The target is a HigA family addiction module antidote protein from Rhodospirillales, possibly a single domain of it. The site is largely helical, with hydrophobic side chains lying beside glutamates and short loops.

Target sequence: MTRPNIHPGELLTEEFLKPIGVTTDDLARGLKVPHETISAIVGGRRGVCVDTALRLSRYFGTSDRFWLEAQLCYDLEHARGQAHTIQSEVKPLNPAA

The binder is a nanobody, numbered sequentially along its chain, and starts as: QVKLQQSGGGLVQPGGSLRLSCAASESINVFYIMGWYRQAPGNQRELVATITSRGRIHYADSVKGRFTISRDNAKNTVYLQMNNLEPGDTAVYYCNLRIFDSPPGIDDYWGQGTQVTVSS

Backbone model:
């Protein structure tokens, strides 16, 4: 794992759209999704859901899991601040009950 | 670990031509973007041309119609044919390879750079 904690929208913009020369309009048309879906992802206002992730993977030719795992890594890193609270509220299942 | 071997470059007069080559040390069996960036003194590195593993090509506006990127898959090599060179094309040219293998991994490799100088 070589990527730092960046939003999938930044990953999409900096590592795909700019190097390949694809605009957000081109992408929305190619993915058959509303332009606002792409705009929100690029702007960091929306994550990549399963449907959009699979469309992105098909469009660019990455693995089916690429965008889903990018979103997962981002979400886990940004939940680190809540890990302390969760660990204090939720106890592991006690096998000896 | 992939290594990139650059070749070509040099000094040329305005209107001249050069061809740059960049060979990857191994074949890449997943999606990748390969291409050329350049950096003049005092400036940030800028995109020149890219080609994806699926063959999609993109050029910066400043080089469209003058530069041509191509790929020889058998040799894992990308070429940049630079025609009608102008003094503004003077820069160190870097080959770049981005490999999109394991999520969320992007492996980013750079060549060592090749000086291109356009001078009368």
């Amino acid at each position: 794992m070589t990527r730092p904690n960046i939003h999938p929208g930044e990953l999409l913009t900096e590592e795909f759209l700019k190097p390949i020369g694809v605009t957000t309009d081109d992408l929305a048309r190619g993915l058959k999704v509303p332009h606002e879906t792409i705009s929100a992802i690029v702007g960091g206002r929306r994550g990549v859901c399963v449907d959009t992730a699979l469309r992105l993977s098909r469009y660019f030719g990455t693995s089916d899991r690429f965008w889903l795992e990018a979103q997962l890594c981002y979400d886990l890193e940004h939940a680190r601040g809540q890990a302390h609270t969760i660990q204090s509220e939720v106890k592991p299942l006690n096998p000896a009950a | 670990q992939v290594k990139l071997q650059q070749s070509g470059g040099g000094l040329v007069q305005p209107g001249g031509s050069l061809r740059l080559s960049c060979a990857a040390s191994e074949s890449i069996n997943v999606f990748y973007i390969m291409g050329w960036y350049r950096q003049a003194p005092g400036n940030q590195r800028e995109l020149v041309a890219t080609i994806t593993s699926r063959g999609r090509i993109h050029y910066a506006d400043s080089v469209k119609g003058r530069f041509t990127i191509s790929r020889d898959n058998a040799k894992n090599t990308v070429y940049l044919q630079m025609n009608n060179l102008e003094p503004g094309d003077t820069a160190v040219y870097y080959c770049n390879l981005r490999i999109f293998d394991s999520p969320p991994g992007i492996d980013d490799y750079w060549g060592q750079g090749t000086q291109v100088t356009v001078s009368s």

The site takes in the target's helical L11, E15, F16, K18, P19, I20, F60, F66, E69 and A70, and its loop residues G21, V22, G61 and T62. All structures and outcomes here are model predictions, not experimental results. Each variant is made from the best design so far, called the reference, and compared with it.

Would the R98K variant bind better or worse than the reference? Better, by prediction. In the binder's CDR3, R98 forms a salt bridge with target E15 and a hydrogen bond to the backbone of target E14. Lysine keeps the positive charge and the salt bridge but gives up the hydrogen bond, so the contacts alone don't explain the gain. R98K joins the reference.

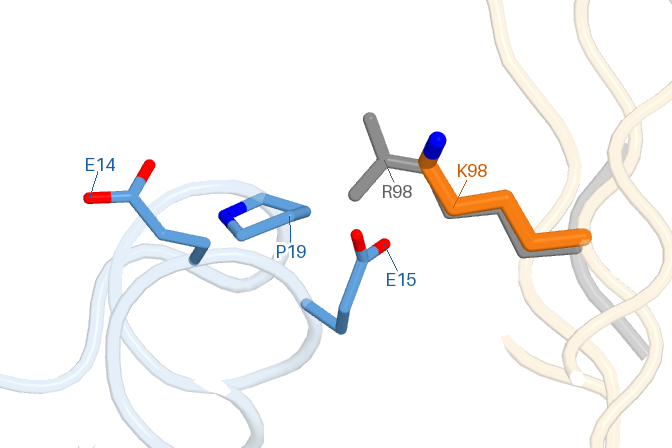
R98K near target E14, E15 and P19, with the old side chain gray, the new one orange and target residues blue. Here and below, any dashes link polar atoms that lie close in one sampled model; the discussion ignores those that don't recur across predictions.

What does I33R/G105S do to the interaction? It is predicted to loosen it greatly, and the model cannot place the binder reliably. I33 in CDR1 rests against target I20, while G105 in CDR3 has no lasting contact. A long, charged arginine plausibly suits that hydrophobic spot poorly, though the two mutations aren't separated.

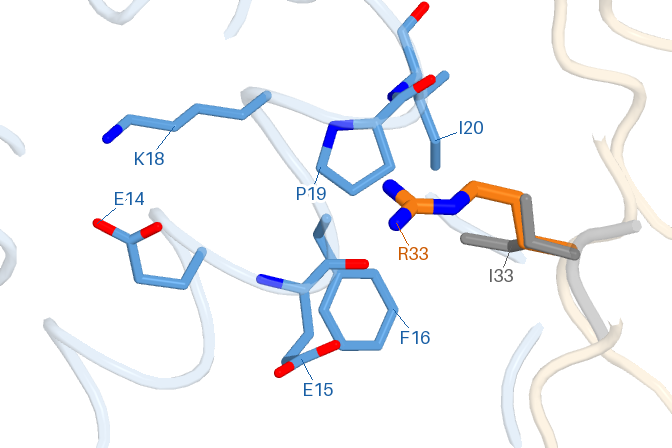
I33R, laid onto the earlier design's pose, with target E15, F16, P19 and I20.

True or false: F100W/G105D binds less tightly than the reference. True, as modelled. In CDR3, tryptophan meets the same target residues as F100, namely E15, F16 and F66. D105 reaches target R3, and the binder's I33 picks up target P19. These added contacts don't account for the decline; the larger ring may simply fit less well.

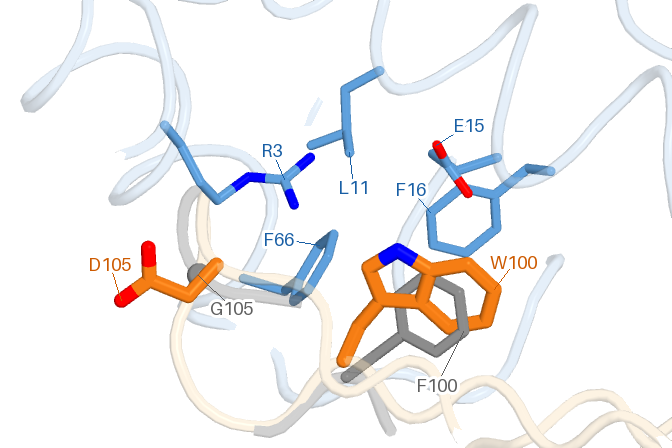
F100W/G105D with target R3, L11, E15, F16 and F66.

Does R54I/F100L give the target a stronger partner? No, a weaker one is predicted. R54 in CDR2 lies against target G61, whereas isoleucine only grazes target Y59 and F60. Leucine at 100 keeps target F16 but loses E15 and F66, as might be expected of a smaller side chain replacing a broad ring. The binder's I33 again gains target P19, but either mutation could be behind the net loss.

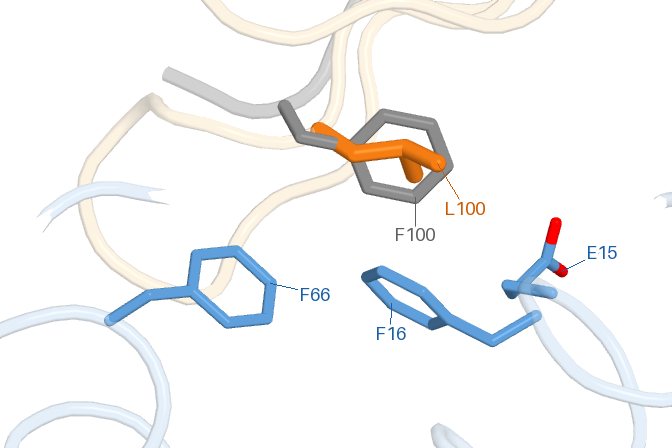
F100L with target E15, F16 and F66.

Would R54L/H58W bind better or worse? Far worse, the prediction says, with no dependable binding arrangement. Both positions are in CDR2, where R54 meets target G61 and H58 sits against target I20 and G21. Tryptophan may be too bulky there, or losing the arginine may matter; this pair can't tell us which.

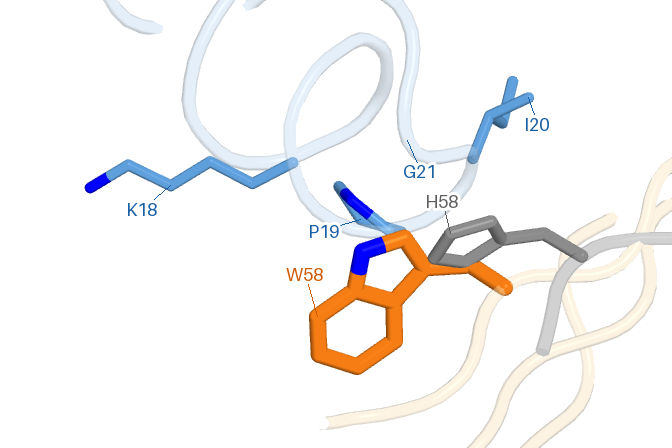
H58W with target K18, P19, I20 and G21.

What happens to the interaction with F31S/H58D? It loosens sharply in the model, which finds no convincing placement. F31 in CDR1 covers target F16, G61 and T62, and H58 covers target I20 and G21. Both rings give way to small polar groups, which probably removes useful packing.

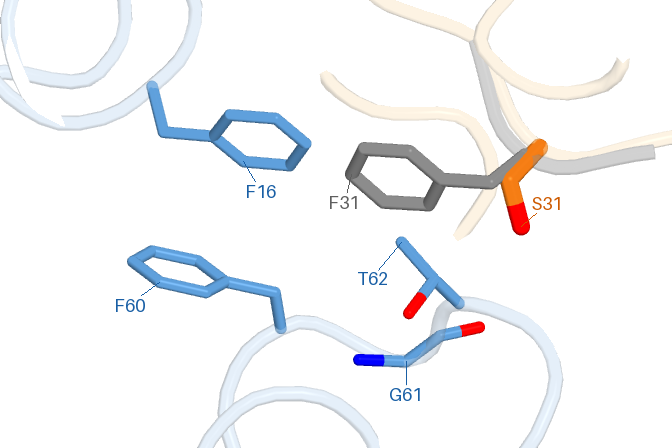
F31S, laid onto the earlier design's pose, with target F16, F60, G61 and T62.

True or false: F31D/F100L binds less tightly. True, and the predicted drop is large, leaving the binder's position uncertain. The two phenylalanines both lean on target F16. Replacing them probably strips much of its cover, and aspartate would bring a charge beside a nonpolar ring.

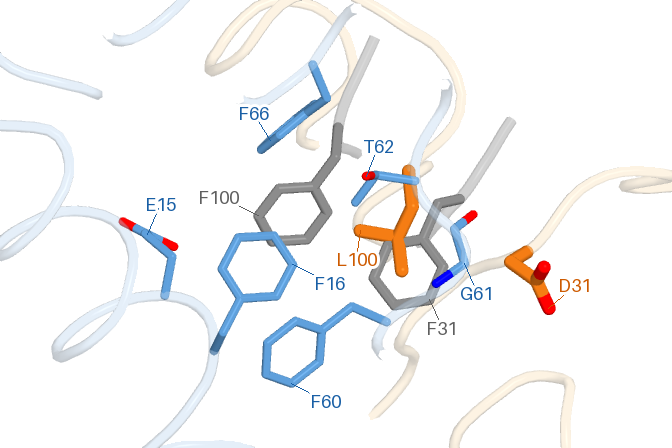
F31D/F100L with target E15, F16, F60, G61, T62 and F66.

Is F31I/M34V a stronger partner for the target? No, it is computed to be much weaker, with no trustworthy arrangement. Isoleucine is hydrophobic but lacks the flat face that F31 presents to target F16, G61 and T62. Its CDR1 neighbor M34 has no regular target contact, yet may support the fold, so ring shape is only one possible explanation.

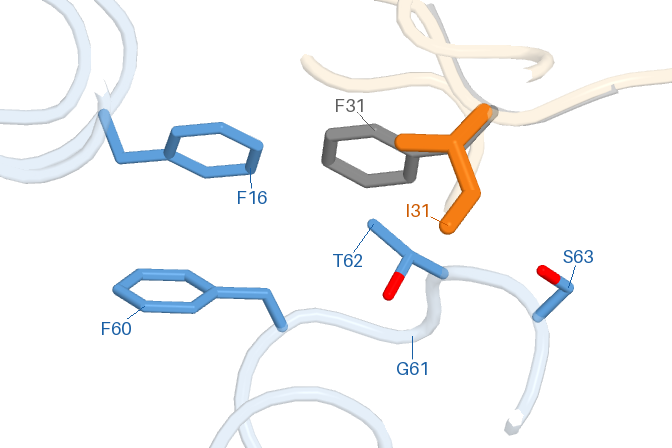
F31I, laid onto the earlier design's pose, with target F16, F60, G61, T62 and S63.

Would I33K bind better or worse? Far worse by prediction, and the binder has no reliable placement. This single mutation swaps a compact hydrophobic contact with target I20 for a flexible, charged side chain. The likely costs are poorer packing and a partly buried charge.

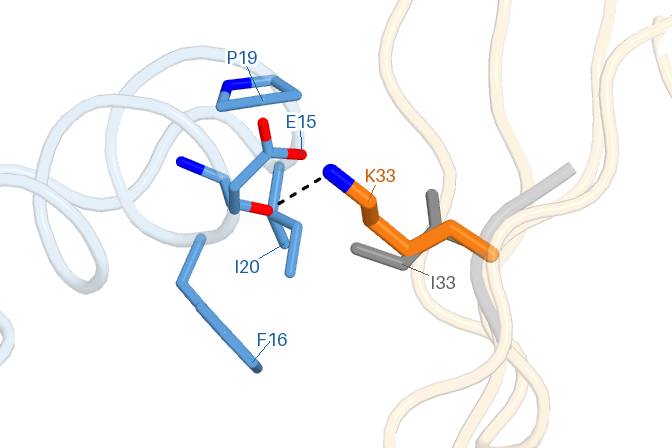
I33K with target E15, F16, P19 and I20.

What does P104H do to the interaction? Nothing notable; predicted binding holds. Histidine at this CDR3 position touches target R3 and C73, just as proline does, while the binder's I106 loses target L11. Proline's rigid ring seems dispensable here, but with no gain the reference keeps it.

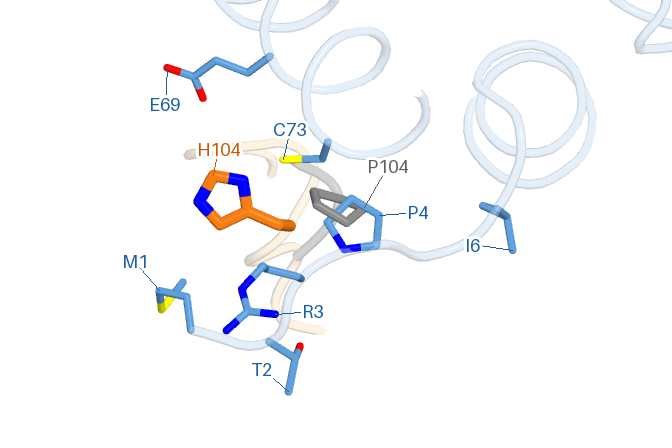
P104H with target R3, I6, E69 and C73.

True or false: P104G/G105D binds less tightly. False; it is predicted to bind far more tightly. P104's contacts with target R3 and C73 disappear, neither new residue touches the target consistently, and the binder's I106 loses target L11 and E15. The contacts therefore don't explain the gain. Shifting the flexible glycine along by one position may let CDR3 settle more comfortably, but neither mutation can be credited alone. Both join R98K in the reference.

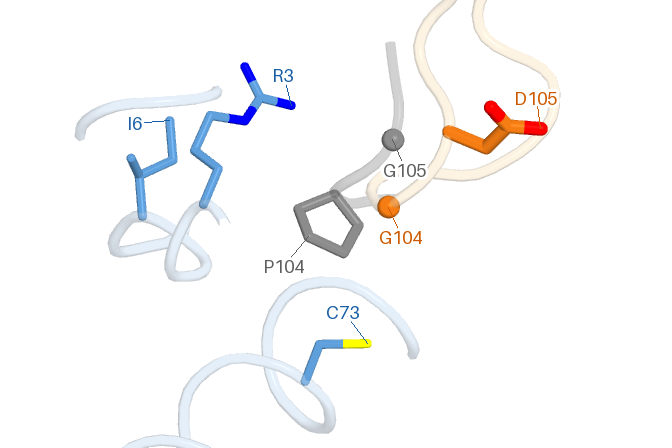
P104G/G105D with target R3, I6 and C73.

Does D101N give the target a stronger partner? No, an equivalent one in the prediction. D101 in CDR3 only brushes target F66, and asparagine makes no persistent contact. The charge appears to matter little at this edge of the interface, and the reference stays as it is.

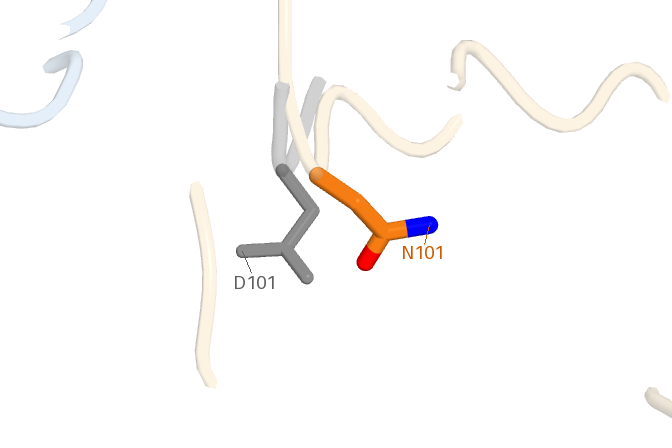
D101N, with no target residue close enough to be drawn.

Would P103S bind better or worse? Far worse, as computed, and the model cannot settle on a placement. P103 in CDR3 nestles against target F66, E69 and A70. Serine offers less nonpolar surface and frees the backbone, so both packing and loop shape may suffer.

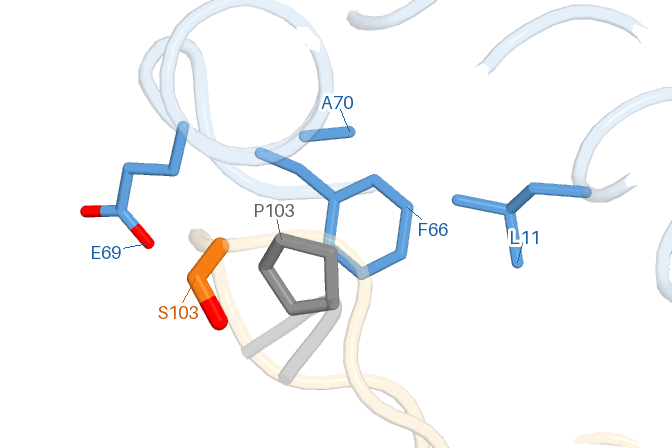
P103S, laid onto the earlier design's pose, with target L11, F66, E69 and A70.

What does I33K do to the interaction now that CDR3 has changed? It is again predicted to loosen it greatly. Where isoleucine meets target I20, lysine touches target P19 and I20, forms a salt bridge with target E15 and hydrogen-bonds to that residue's backbone. These bonds apparently don't make up for putting a charge in a hydrophobic spot.

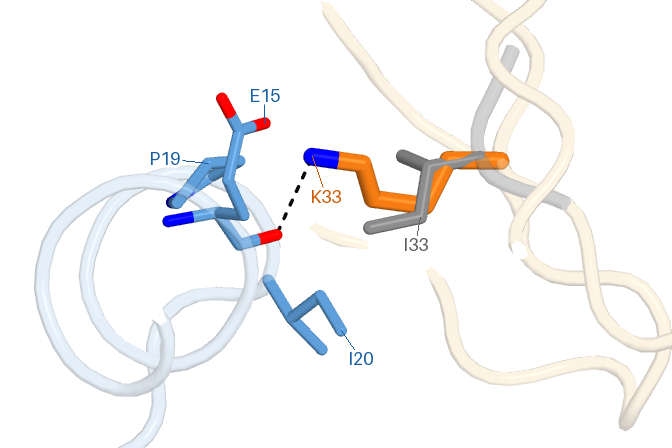
I33K with target E15, P19 and I20.

True or false: I33Q binds less tightly. True, by a wide predicted margin, and no credible arrangement emerges. Glutamine is neutral, so charge can't be the whole problem at this position. The contact with target I20 seems to call for a nonpolar side chain.

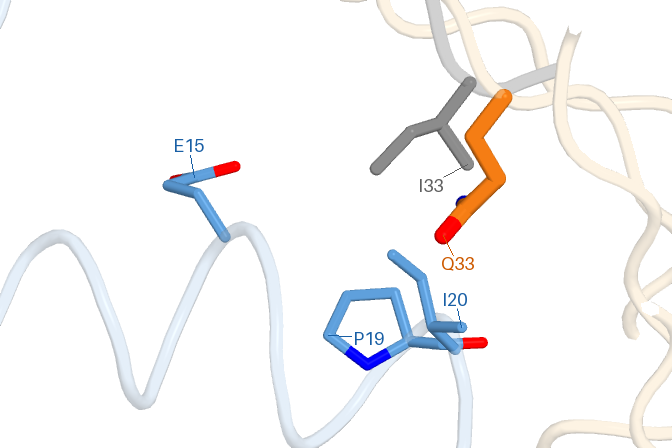
I33Q with target E15, P19 and I20.

Is F100M/I106W a stronger partner? No, a much weaker one is expected. Methionine retains F100's contacts with target E15, F16 and F66. Farther along CDR3, I106 just skims target L11, while tryptophan spreads across target R3, L11 and E15. The wider contact doesn't explain the loss, which might come from the missing ring at 100 or from crowding at 106.

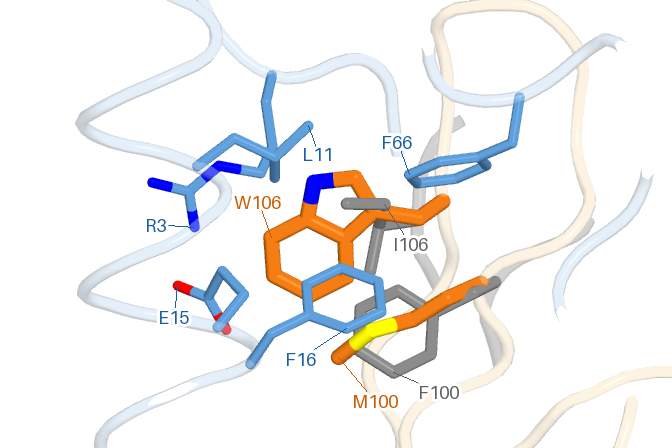
F100M/I106W with target R3, L11, E15, F16 and F66.

Would T52K bind better or worse? Far worse in the prediction, with the binder's placement in doubt. T52 in CDR2 is a small side chain tucked against target I20. Lysine is probably too long and too charged for that space.

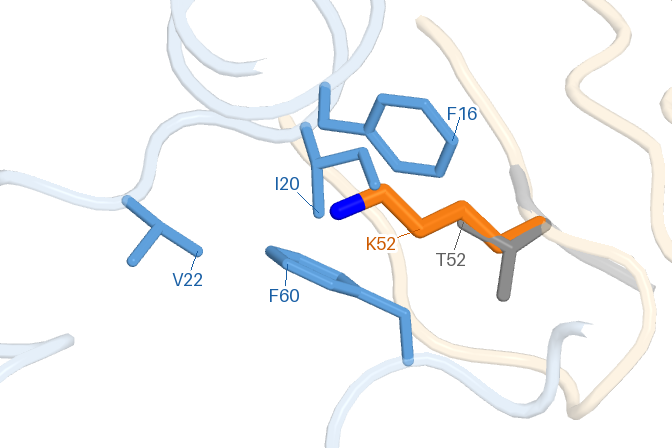
T52K, laid onto the earlier design's pose, with target F16, I20, V22 and F60.

What does I33V do to the interaction? It loosens it, according to the model, though less drastically than the polar replacements. Valine still meets target I20 and remains branched and hydrophobic. Being one carbon smaller, it presumably fills the space less completely, and the reference keeps isoleucine.

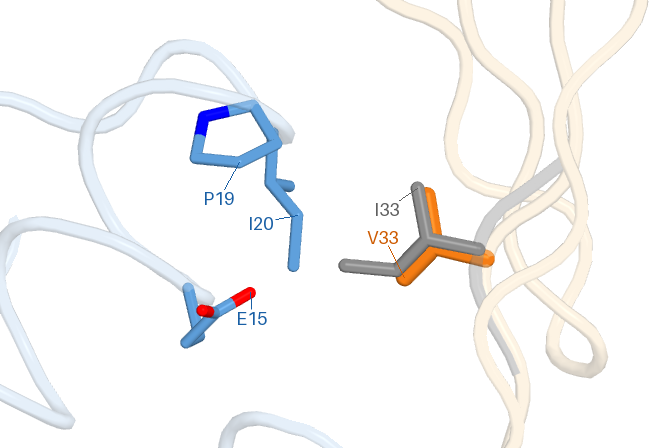
I33V with target E15, P19 and I20.

The best design overall is R98K/P104G/G105D. It is predicted to bind far better than the starting nanobody, with moderate confidence in the modelled interface.

Final sequence: QVKLQQSGGGLVQPGGSLRLSCAASESINVFYIMGWYRQAPGNQRELVATITSRGRIHYADSVKGRFTISRDNAKNTVYLQMNNLEPGDTAVYYCNLKIFDSPGDIDDYWGQGTQVTVSS

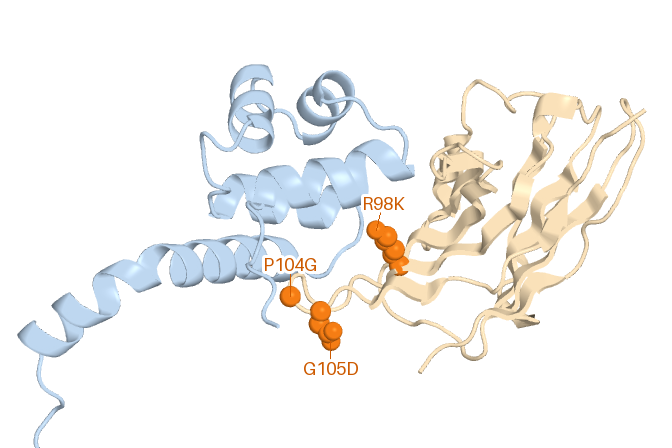
The final complex, with the target pale blue, the binder pale orange and side chains that differ from the start as orange spheres.

What does this target want from a binder? The predictions favor close, mostly nonpolar packing on its F16, I20 and F66. Single mutations support isoleucine at binder position 33 and a small side chain such as threonine at 52, both against target I20, and proline at 103 against target F66, E69 and A70. They also favor lysine over arginine at 98, paired with target E15.

The binder's F31 and F100 flank target F16, and its H58 covers target I20 and G21. These rings look worth keeping, although each is changed only alongside another mutation. Binder L47 rests on target P19 and binder T50 hydrogen-bonds to that proline's backbone, but neither is tested.

The room for change lies in CDR3, where N101 and H104 are tolerated and the G104/D105 pair is favored. The predictions argue against polar or smaller side chains at 33, lysine at 52 and serine at 103. They also warn against adding contacts for their own sake, since several variants touch more of the target yet are predicted to bind worse.